Side-chain changes in a nanobody directed at a Desulfovibrio ferrophilus helix-turn-helix protein

The starting design is a 118-residue nanobody that sits, mainly through CDR1 and CDR3, against helices and adjoining loops of a putative HTH-domain transcription regulator from Desulfovibrio ferrophilus. All structures and effects described here come from computation, and none has been measured experimentally.

Target sequence: MEKIIVNLCESLHLQKPNRQARLKAWMVTYGLESRELARAAGVSPQMMSMIISGRRAPRERIERLVQAGVPRELLPDPREGKRSSSSSIA

Starting nanobody: QVQLVETGGGLVQAGGSLRLSCATSGFILKLALAGWYRQAPGKERELVASISNRGSTNYADSVKGRFTISRDNAKNTISLEMNSLKPDDTAVYYCNIKGIFRGDVDNWGQGTQVTVSS

Predicted starting complex, target first:
Amino acid sequence: MEKIIVNLCESLHLQKPNRQARLKAWMVTYGLESRELARAAGVSPQMMSMIISGRRAPRERIERLVQAGVPRELLPDPREGKRSSSSSIA
Amino acid sequence: QVQLVETGGGLVQAGGSLRLSCATSGFILKLALAGWYRQAPGKERELVASISNRGSTNYADSVKGRFTISRDNAKNTISLEMNSLKPDDTAVYYCNIKGIFRGDVDNWGQGTQVTVSS
């Protein structure tokens, strides 16, 4: 059954849920609200909203969330800040 | 920072009761397996009681029927009610939490001494 479902998704070219959607679904599964994550990370509700969306990824706060029990793969990567490639193909 | 602080230890006569409390911070307790361990002098640390994130409990045979573990996720506390204490229960008692996702979190308190006199 799972194999047939996966094949159908690939046939329809359906996108996998993005990180934010997976985090939100995980929070619902375990009855967690953003304010509980904010308290664990020691951040304001506004900062927590930005972390959840991936607009901010402060390394120290992300590590505190991992230490507080949040799976790392559901959190934004602190190293994925905006980067300019300096290489050009000329 | 994840912190666990045990309180409620002390000296008690055999047959007496104590209630240990573990205050947790920096961790989302809804995501933890919680436990109490003890270590007597010259012995290895041993599991006394554990309670899952869903409330399922497990006890060492030596304490069944006498000890009760509980958790309060809203207050971020883990408790151990100890009744009918015996001199053999004398030990340092440690609170522990483990994250339920891959064990990335495994944290201990500093311990609280429980001494049961005969």
């Amino acid at each position: 059954m799972e194999k047939i479902i996966v094949n159908l998704c690939e046939s329809l070219h359906l996108q996998k849920p993005n990180r934010q959607a997976r985090l939100k679904a995980w929070m619902v599964t375990y009855g967690l609200e953003s304010r509980e994550l904010a308290r664990a990370a020691g951040v304001s509700p506004q900062m927590m909203s930005m972390i959840i969306s991936g607009r901010r990824a402060p390394r120290e706060r992300i590590e505190r969330l991992v230490q507080a029990g949040v799976p790392r793969e559901l959190l934004p990567d602190p190293r994925e800040g905006k980067r300019s490639s300096s290489s050009s193909i000329a | 920072q994840v912190q666990l602080v045990e309180t409620g230890g002390g000296l008690v006569q055999a047959g007496g009761s104590l209630r240990l409390s573990c205050a947790t911070s920096g961790f989302i307790l809804k995501l933890a397996l919680a436990g109490w361990y003890r270590q007597a002098p010259g012995k290895e640390r041993e599991l006394v009681a554990s309670i899952s994130n869903r409330g399922s409990t497990n006890y060492a045979d030596s304490v069944k029927g006498r000890f009760t573990i509980s958790r309060d996720n809203a207050k971020n506390t883990i408790s151990l009610e100890m009744n009918s204490l015996k001199p053999d229960d004398t030990a340092v008692y440690y609170c522990n939490i483990k994250g339920i996702f891959r064990g990335d979190v495994d944290n201990w308190g500093q311990g609280t001494q429980v001494t049961v006199s005969s």

Numbering is sequential along each chain and follows no antibody scheme. In CDR1, Phe27 lies against target Gln67, Ala68 and Gly69, while Ile28 contacts target Leu37, Ala40 and Ala68 and forms a main-chain hydrogen bond with the last. Binder Lys30 meets target Leu32, hydrogen-bonds to the Gly31 backbone and forms a salt bridge with Glu36. Binder Leu31 touches target Trp26, Tyr30, Leu32 and Gly69. In CDR3, Phe101 rests on target Trp26, Tyr30 and Pro71, and Val105 joins framework Val2 against target Gln67. Each step changes the nanobody and is compared with the incumbent, the best design so far.

Step 1 combines Leu31→His in CDR1 with Arg102→Phe in CDR3 and is predicted to be strongly deleterious. No reliable binding mode emerges. A polar ring may suit the largely nonpolar site by target Trp26 and Leu32 poorly, although the replacement of Arg102, which only grazed target Glu73, could also contribute. The starting design remains the incumbent.

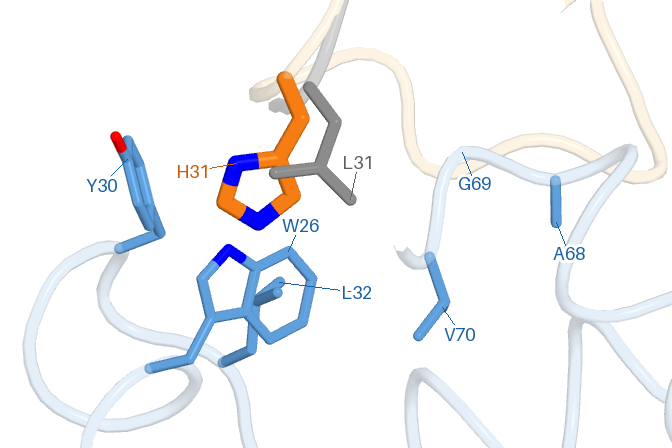
Leu31→His overlaid on the earlier pose near target Trp26, Tyr30 and Leu32, with the old side chain gray, the new one orange and target residues blue. Throughout, dashed lines are the polar contacts of just the one model drawn; the text goes by what most predictions agree on, which may be fewer bonds.

In step 2, Leu31→Val and Asn53→His are predicted to strengthen binding. Val31 keeps target Trp26, Tyr30 and Gly69 but gives up Leu32, and binder Ile28 loses Ala40. In CDR2, His53 rests against target Tyr30, which the asparagine scarcely reached. An easier fit at position 31 or the added ring contact could account for the gain. Both changes are carried forward.

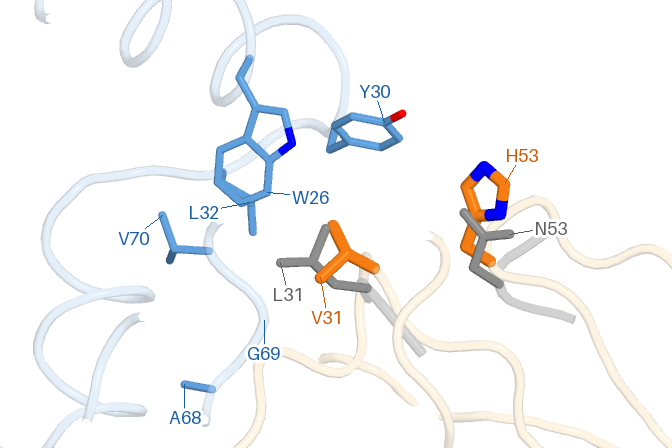
Leu31→Val and Asn53→His with target Trp26, Tyr30, Leu32 and Gly69.

Step 3 makes Val31→Leu and Phe101→Tyr, which are predicted to destabilize the complex markedly. Leu31 recovers target Leu32, and binder Lys30 lies closer against Glu36, but Tyr101 retains only Tyr30, losing Trp26 and Pro71. The added hydroxyl, the longer residue 31 or both may push the ring out of place. Neither is kept.

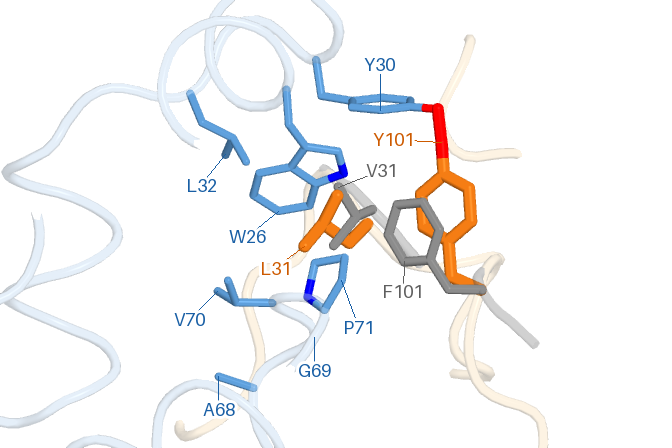
Val31→Leu and Phe101→Tyr with target Trp26, Tyr30, Leu32 and Pro71.

Ile28→Val and Lys30→Thr, in step 4, are predicted to weaken binding severely, and the nanobody cannot be placed with confidence. Valine offers less surface to target Leu32, Leu37 and Ala68, while the short, uncharged threonine cannot reproduce the salt bridge to Glu36. Either loss could be responsible, and the incumbent stands.

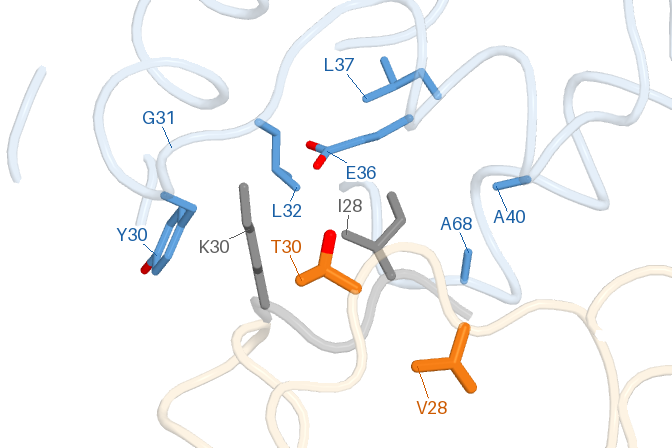
Ile28→Val and Lys30→Thr with target Gly31, Leu32, Glu36 and Leu37.

For step 5, Phe27→Asn with Ile28→Phe, the predicted effect is strongly deleterious. The bound arrangement is uncertain, so new contacts cannot be assigned. The pair removes a ring from target Gln67, Ala68 and Gly69 and introduces one by Leu32 and Leu37, where it may be too bulky. It is discarded.

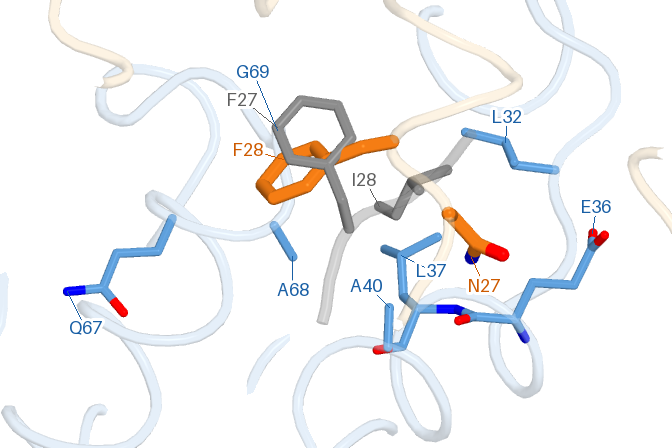
Phe27→Asn and Ile28→Phe superimposed on the earlier pose, with target Leu32, Leu37, Gln67 and Ala68.

Step 6 introduces Ile28→Leu and Arg102→Asn and is predicted to be beneficial. Leu28 preserves the main-chain bond to target Ala68 and the contacts with Leu32, Leu37 and Ala68, and adds Glu36. Branching farther from the backbone may let it fill this site better. Asn102 brushes target Val66, whereas the arginine had no stable partner. Binder Val105 gains target Gln67 as Ile100 slips off Tyr30. This variant becomes the incumbent.

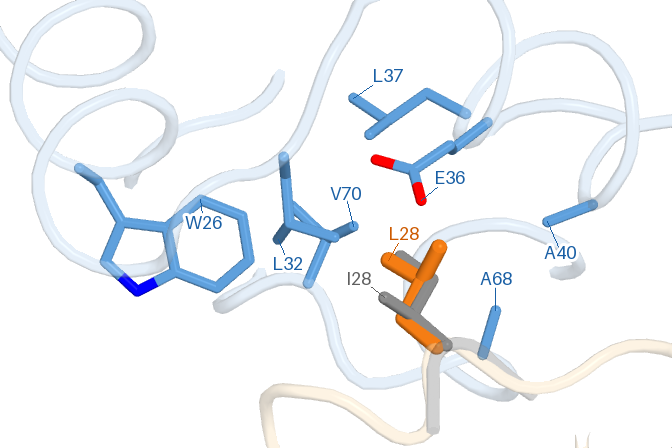
Ile28→Leu with target Leu32, Glu36, Leu37 and Ala68.

Step 7 pairs Gly26→Val with Leu28→Glu. A large loss of binding is predicted, with no dependable model of the complex. Glutamate would bring a negative charge among nonpolar residues and close to target Glu36, a plausible cause. Valine may also restrict the loop where Gly26 skimmed target Ala68. Both are dropped.

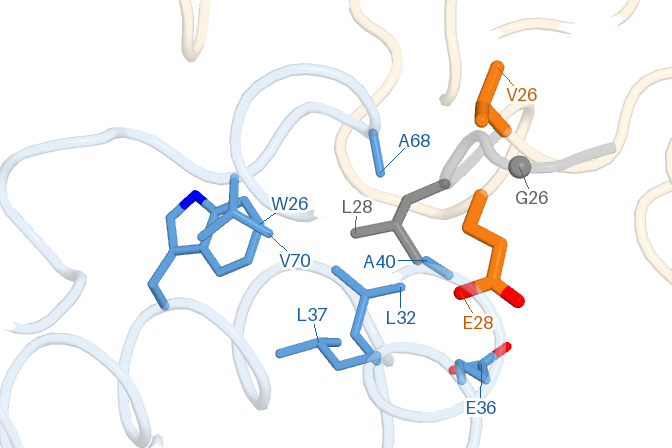
Gly26→Val and Leu28→Glu mapped onto the earlier pose, with target Leu32, Glu36, Leu37 and Ala68.

In step 8, Val31→Leu and Asn102→Arg restore two starting residues and are predicted to destabilize the complex greatly. Leu31 again adds target Leu32, but Arg102 finds no lasting contact and binder Val105 leaves Gln67. These small differences do not explain so large an effect. Leu31 is shared with step 3, which suggests that valine fits better, though neither step isolates it. The incumbent is retained.

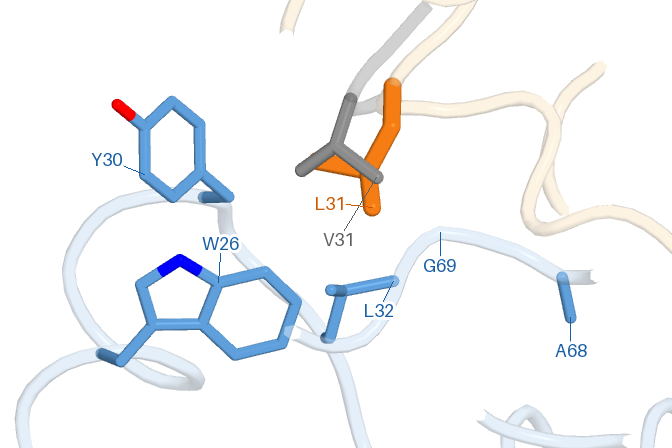
Val31→Leu with target Trp26, Tyr30, Leu32 and Gly69.

Step 9, Phe101→Arg with Asn102→Gln, is predicted to weaken binding. Arg101 keeps target Pro71 and forms a salt bridge with Glu73, but abandons Trp26 and Tyr30. Gln102 has no consistent partner, and binder Ile100 gains target Tyr30 while Val105 loses Gln67. The ion pair apparently does not repay the lost contacts, and the variant is set aside.

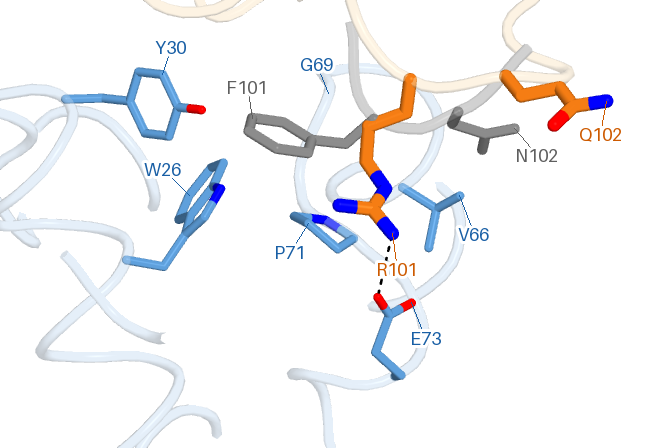
Phe101→Arg and Asn102→Gln with target Trp26, Tyr30, Pro71 and Glu73.

Leu28→Phe and Phe101→Ile make up step 10 and are predicted to be highly deleterious. Phe28 keeps all the contacts of the leucine and extends to target Ala40 and Val70. Ile101 holds Trp26 and Pro71 but loses Tyr30, which binder Ile100 picks up. The wider reach of Phe28 may reflect crowding, or the missing ring at position 101 may dominate. Neither change is adopted.

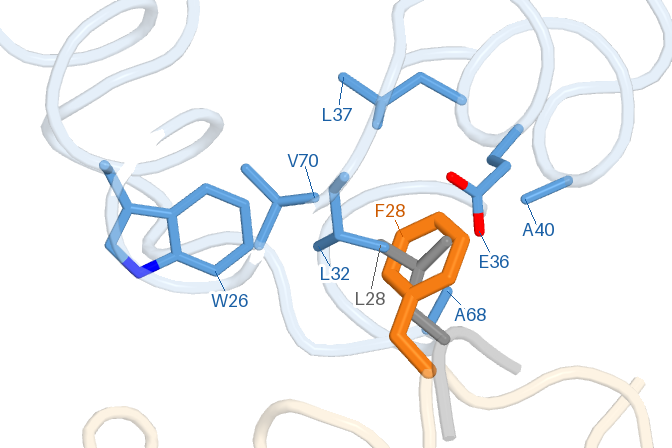
Leu28→Phe with target Leu32, Leu37, Ala40 and Val70.

Step 11 applies Phe27→Tyr and Leu28→Pro, which are predicted to weaken binding sharply. The position of the nanobody is left unresolved. Proline lacks an amide hydrogen and constrains the backbone, so it may disrupt the bond to target Ala68 as well as removing the leucine's contacts. The effect of the hydroxyl at position 27 cannot be separated from this. The incumbent stays.

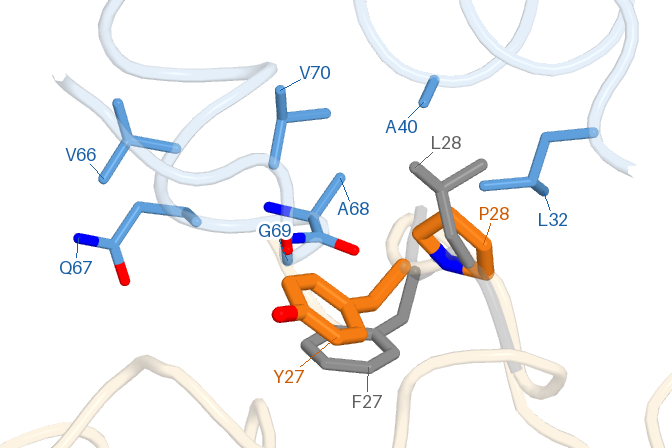
Phe27→Tyr and Leu28→Pro laid over the earlier pose, with target Leu32, Gln67, Ala68 and Gly69.

In step 12, Gly26→Arg with Ile100→Leu is predicted to be roughly neutral. Arg26 approaches the like charge of target Arg64, Leu100 loses the isoleucine's faint touch on Tyr30, and binder Phe27 leaves Gln67, Ala68 and Gly69. Meanwhile, the binder's Ser25 backbone and Asn76 hydrogen-bond to target Arg39, and Val31 reaches Leu32. Gains and losses seem to cancel, and the incumbent is unchanged.

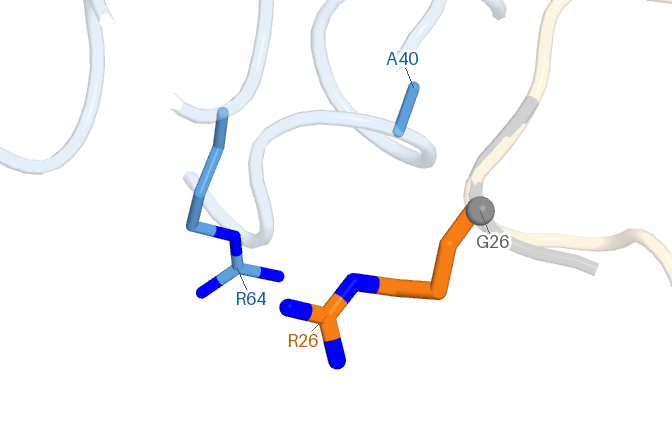
Gly26→Arg with target Ala40 and Arg64.

Step 13 consists of Leu28→Val and Val31→Ile and is predicted to destabilize the complex. Val28 stays hydrogen-bonded to and in contact with target Ala68 but falls short of Leu32, Glu36 and Leu37. Ile31 touches the same residues as valine did. Binder Asn102 gains hydrogen bonds to the target backbone at Val70 and Arg72, while Val105 loses Gln67. An underfilled site at position 28 is the likeliest cause, and the pair is not kept.

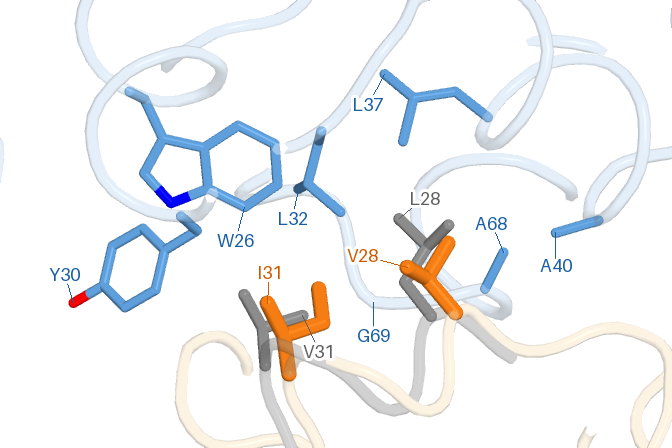
Leu28→Val and Val31→Ile with target Trp26, Leu32, Leu37 and Ala68.

With Phe27→His and Leu28→Pro, step 14 is predicted to be strongly deleterious and yields no trustworthy bound structure. The outcome matches step 11 despite a different residue at position 27, pointing to the shared proline and its probable disturbance of the backbone beside target Ala68. The incumbent holds.

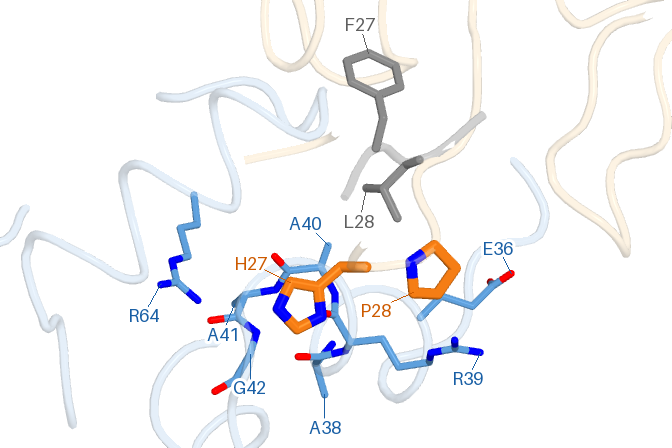
Phe27→His and Leu28→Pro set onto the earlier pose, with target Glu36, Arg39, Ala40 and Arg64.

Step 15 brings together Phe27→Leu and Phe101→His and is predicted to stabilize the complex. His101 keeps the ring contacts with target Trp26, Tyr30 and Pro71 and adds a hydrogen bond to Trp26, while binder Ile100 settles against Tyr30. Leu27 only grazes target Gln67 and Ala68, so the phenyl ring there appears dispensable, consistent with step 12. The new hydrogen bond is a reasonable but unisolated explanation. Both changes enter the incumbent.

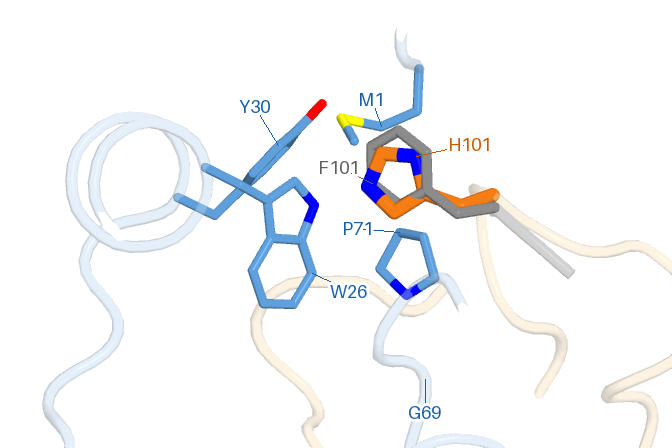
Phe101→His with target Trp26, Tyr30 and Pro71.

Step 16, Leu28→Thr with His101→Glu, is predicted to weaken binding substantially. The nanobody shifts, and Thr28 retains only a hydrogen bond to the backbone of target Ala68. Glu101 hydrogen-bonds to Trp26 and Tyr30 but lies against Tyr30 alone, which binder Ile100 leaves. Binder Leu27 moves onto target Leu32 and Ala40, and Asn102 bonds to the Val70 backbone. These additions seem a poor substitute for the lost nonpolar contacts, and the changes are discarded.

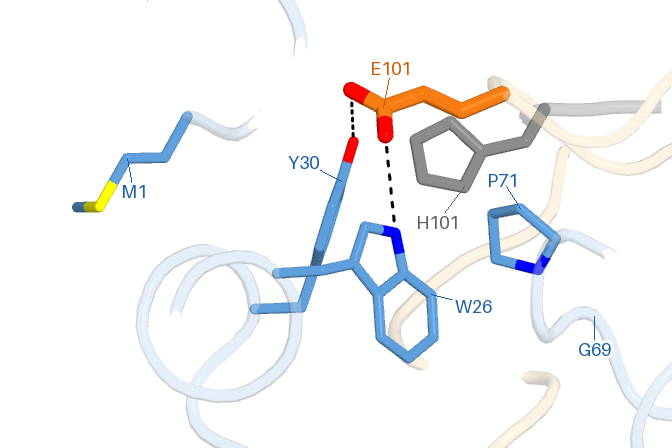
His101→Glu with target Trp26, Tyr30 and Pro71.

In step 17, Gly26→Tyr and Leu28→Val are predicted to destabilize the complex severely, leaving its geometry in doubt. Valine presumably underfills its site, as in step 13, and tyrosine adds bulk where glycine lay lightly by target Ala40, Gln67 and Ala68. Neither is carried forward.

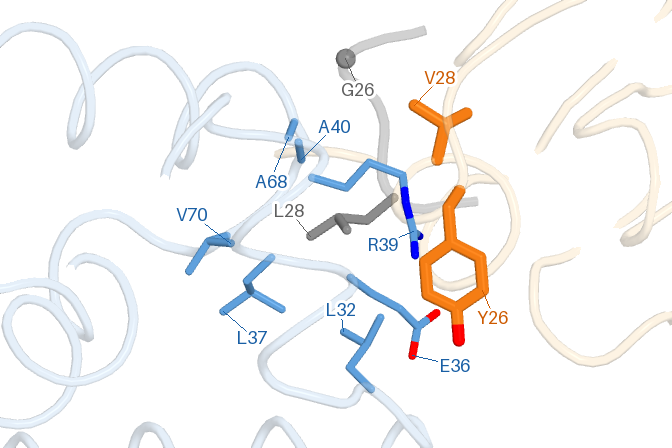
Gly26→Tyr and Leu28→Val overlaid on the earlier pose, with target Leu32, Leu37, Ala40 and Ala68.

The best design overall is that of step 15, carrying Phe27→Leu, Ile28→Leu, Leu31→Val, Asn53→His, Phe101→His and Arg102→Asn. Its interface is modelled with confidence, and it is predicted to bind far better than the starting design.

Final nanobody: QVQLVETGGGLVQAGGSLRLSCATSGLLLKVALAGWYRQAPGKERELVASISHRGSTNYADSVKGRFTISRDNAKNTISLEMNSLKPDDTAVYYCNIKGIHNGDVDNWGQGTQVTVSS

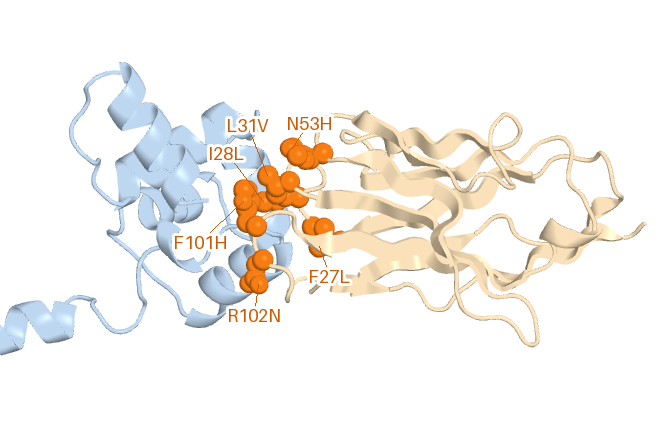
The whole final complex, with the target pale blue, the binder pale orange and the side chains that differ from the start as orange spheres.

Because all changes came in pairs, preferences at single positions are inferences. The predictions favor a mid-sized aliphatic residue at binder position 28, preferably leucine, filling the site formed by target Leu32, Glu36, Leu37, Ala40 and Ala68 and keeping the main-chain bond to Ala68. Around target Trp26 and Tyr30, they favor a compact valine at position 31 and a ring at position 101 that also reaches Pro71, best of all a histidine hydrogen-bonded to Trp26. Binder His53 and Ile100 complete the cover of Tyr30, Lys30 supplies the positive charge for target Glu36, and Val2 and Val105 lie against Gln67. Position 27 tolerates leucine, and the small, neutral asparagine appears to suit position 102. The predictions disfavor smaller, aromatic, polar or proline residues at position 28, a return to leucine at position 31, and any replacement at position 101 that gives up part of the Trp26, Tyr30 and Pro71 surface, even in exchange for a salt bridge or extra hydrogen bonds.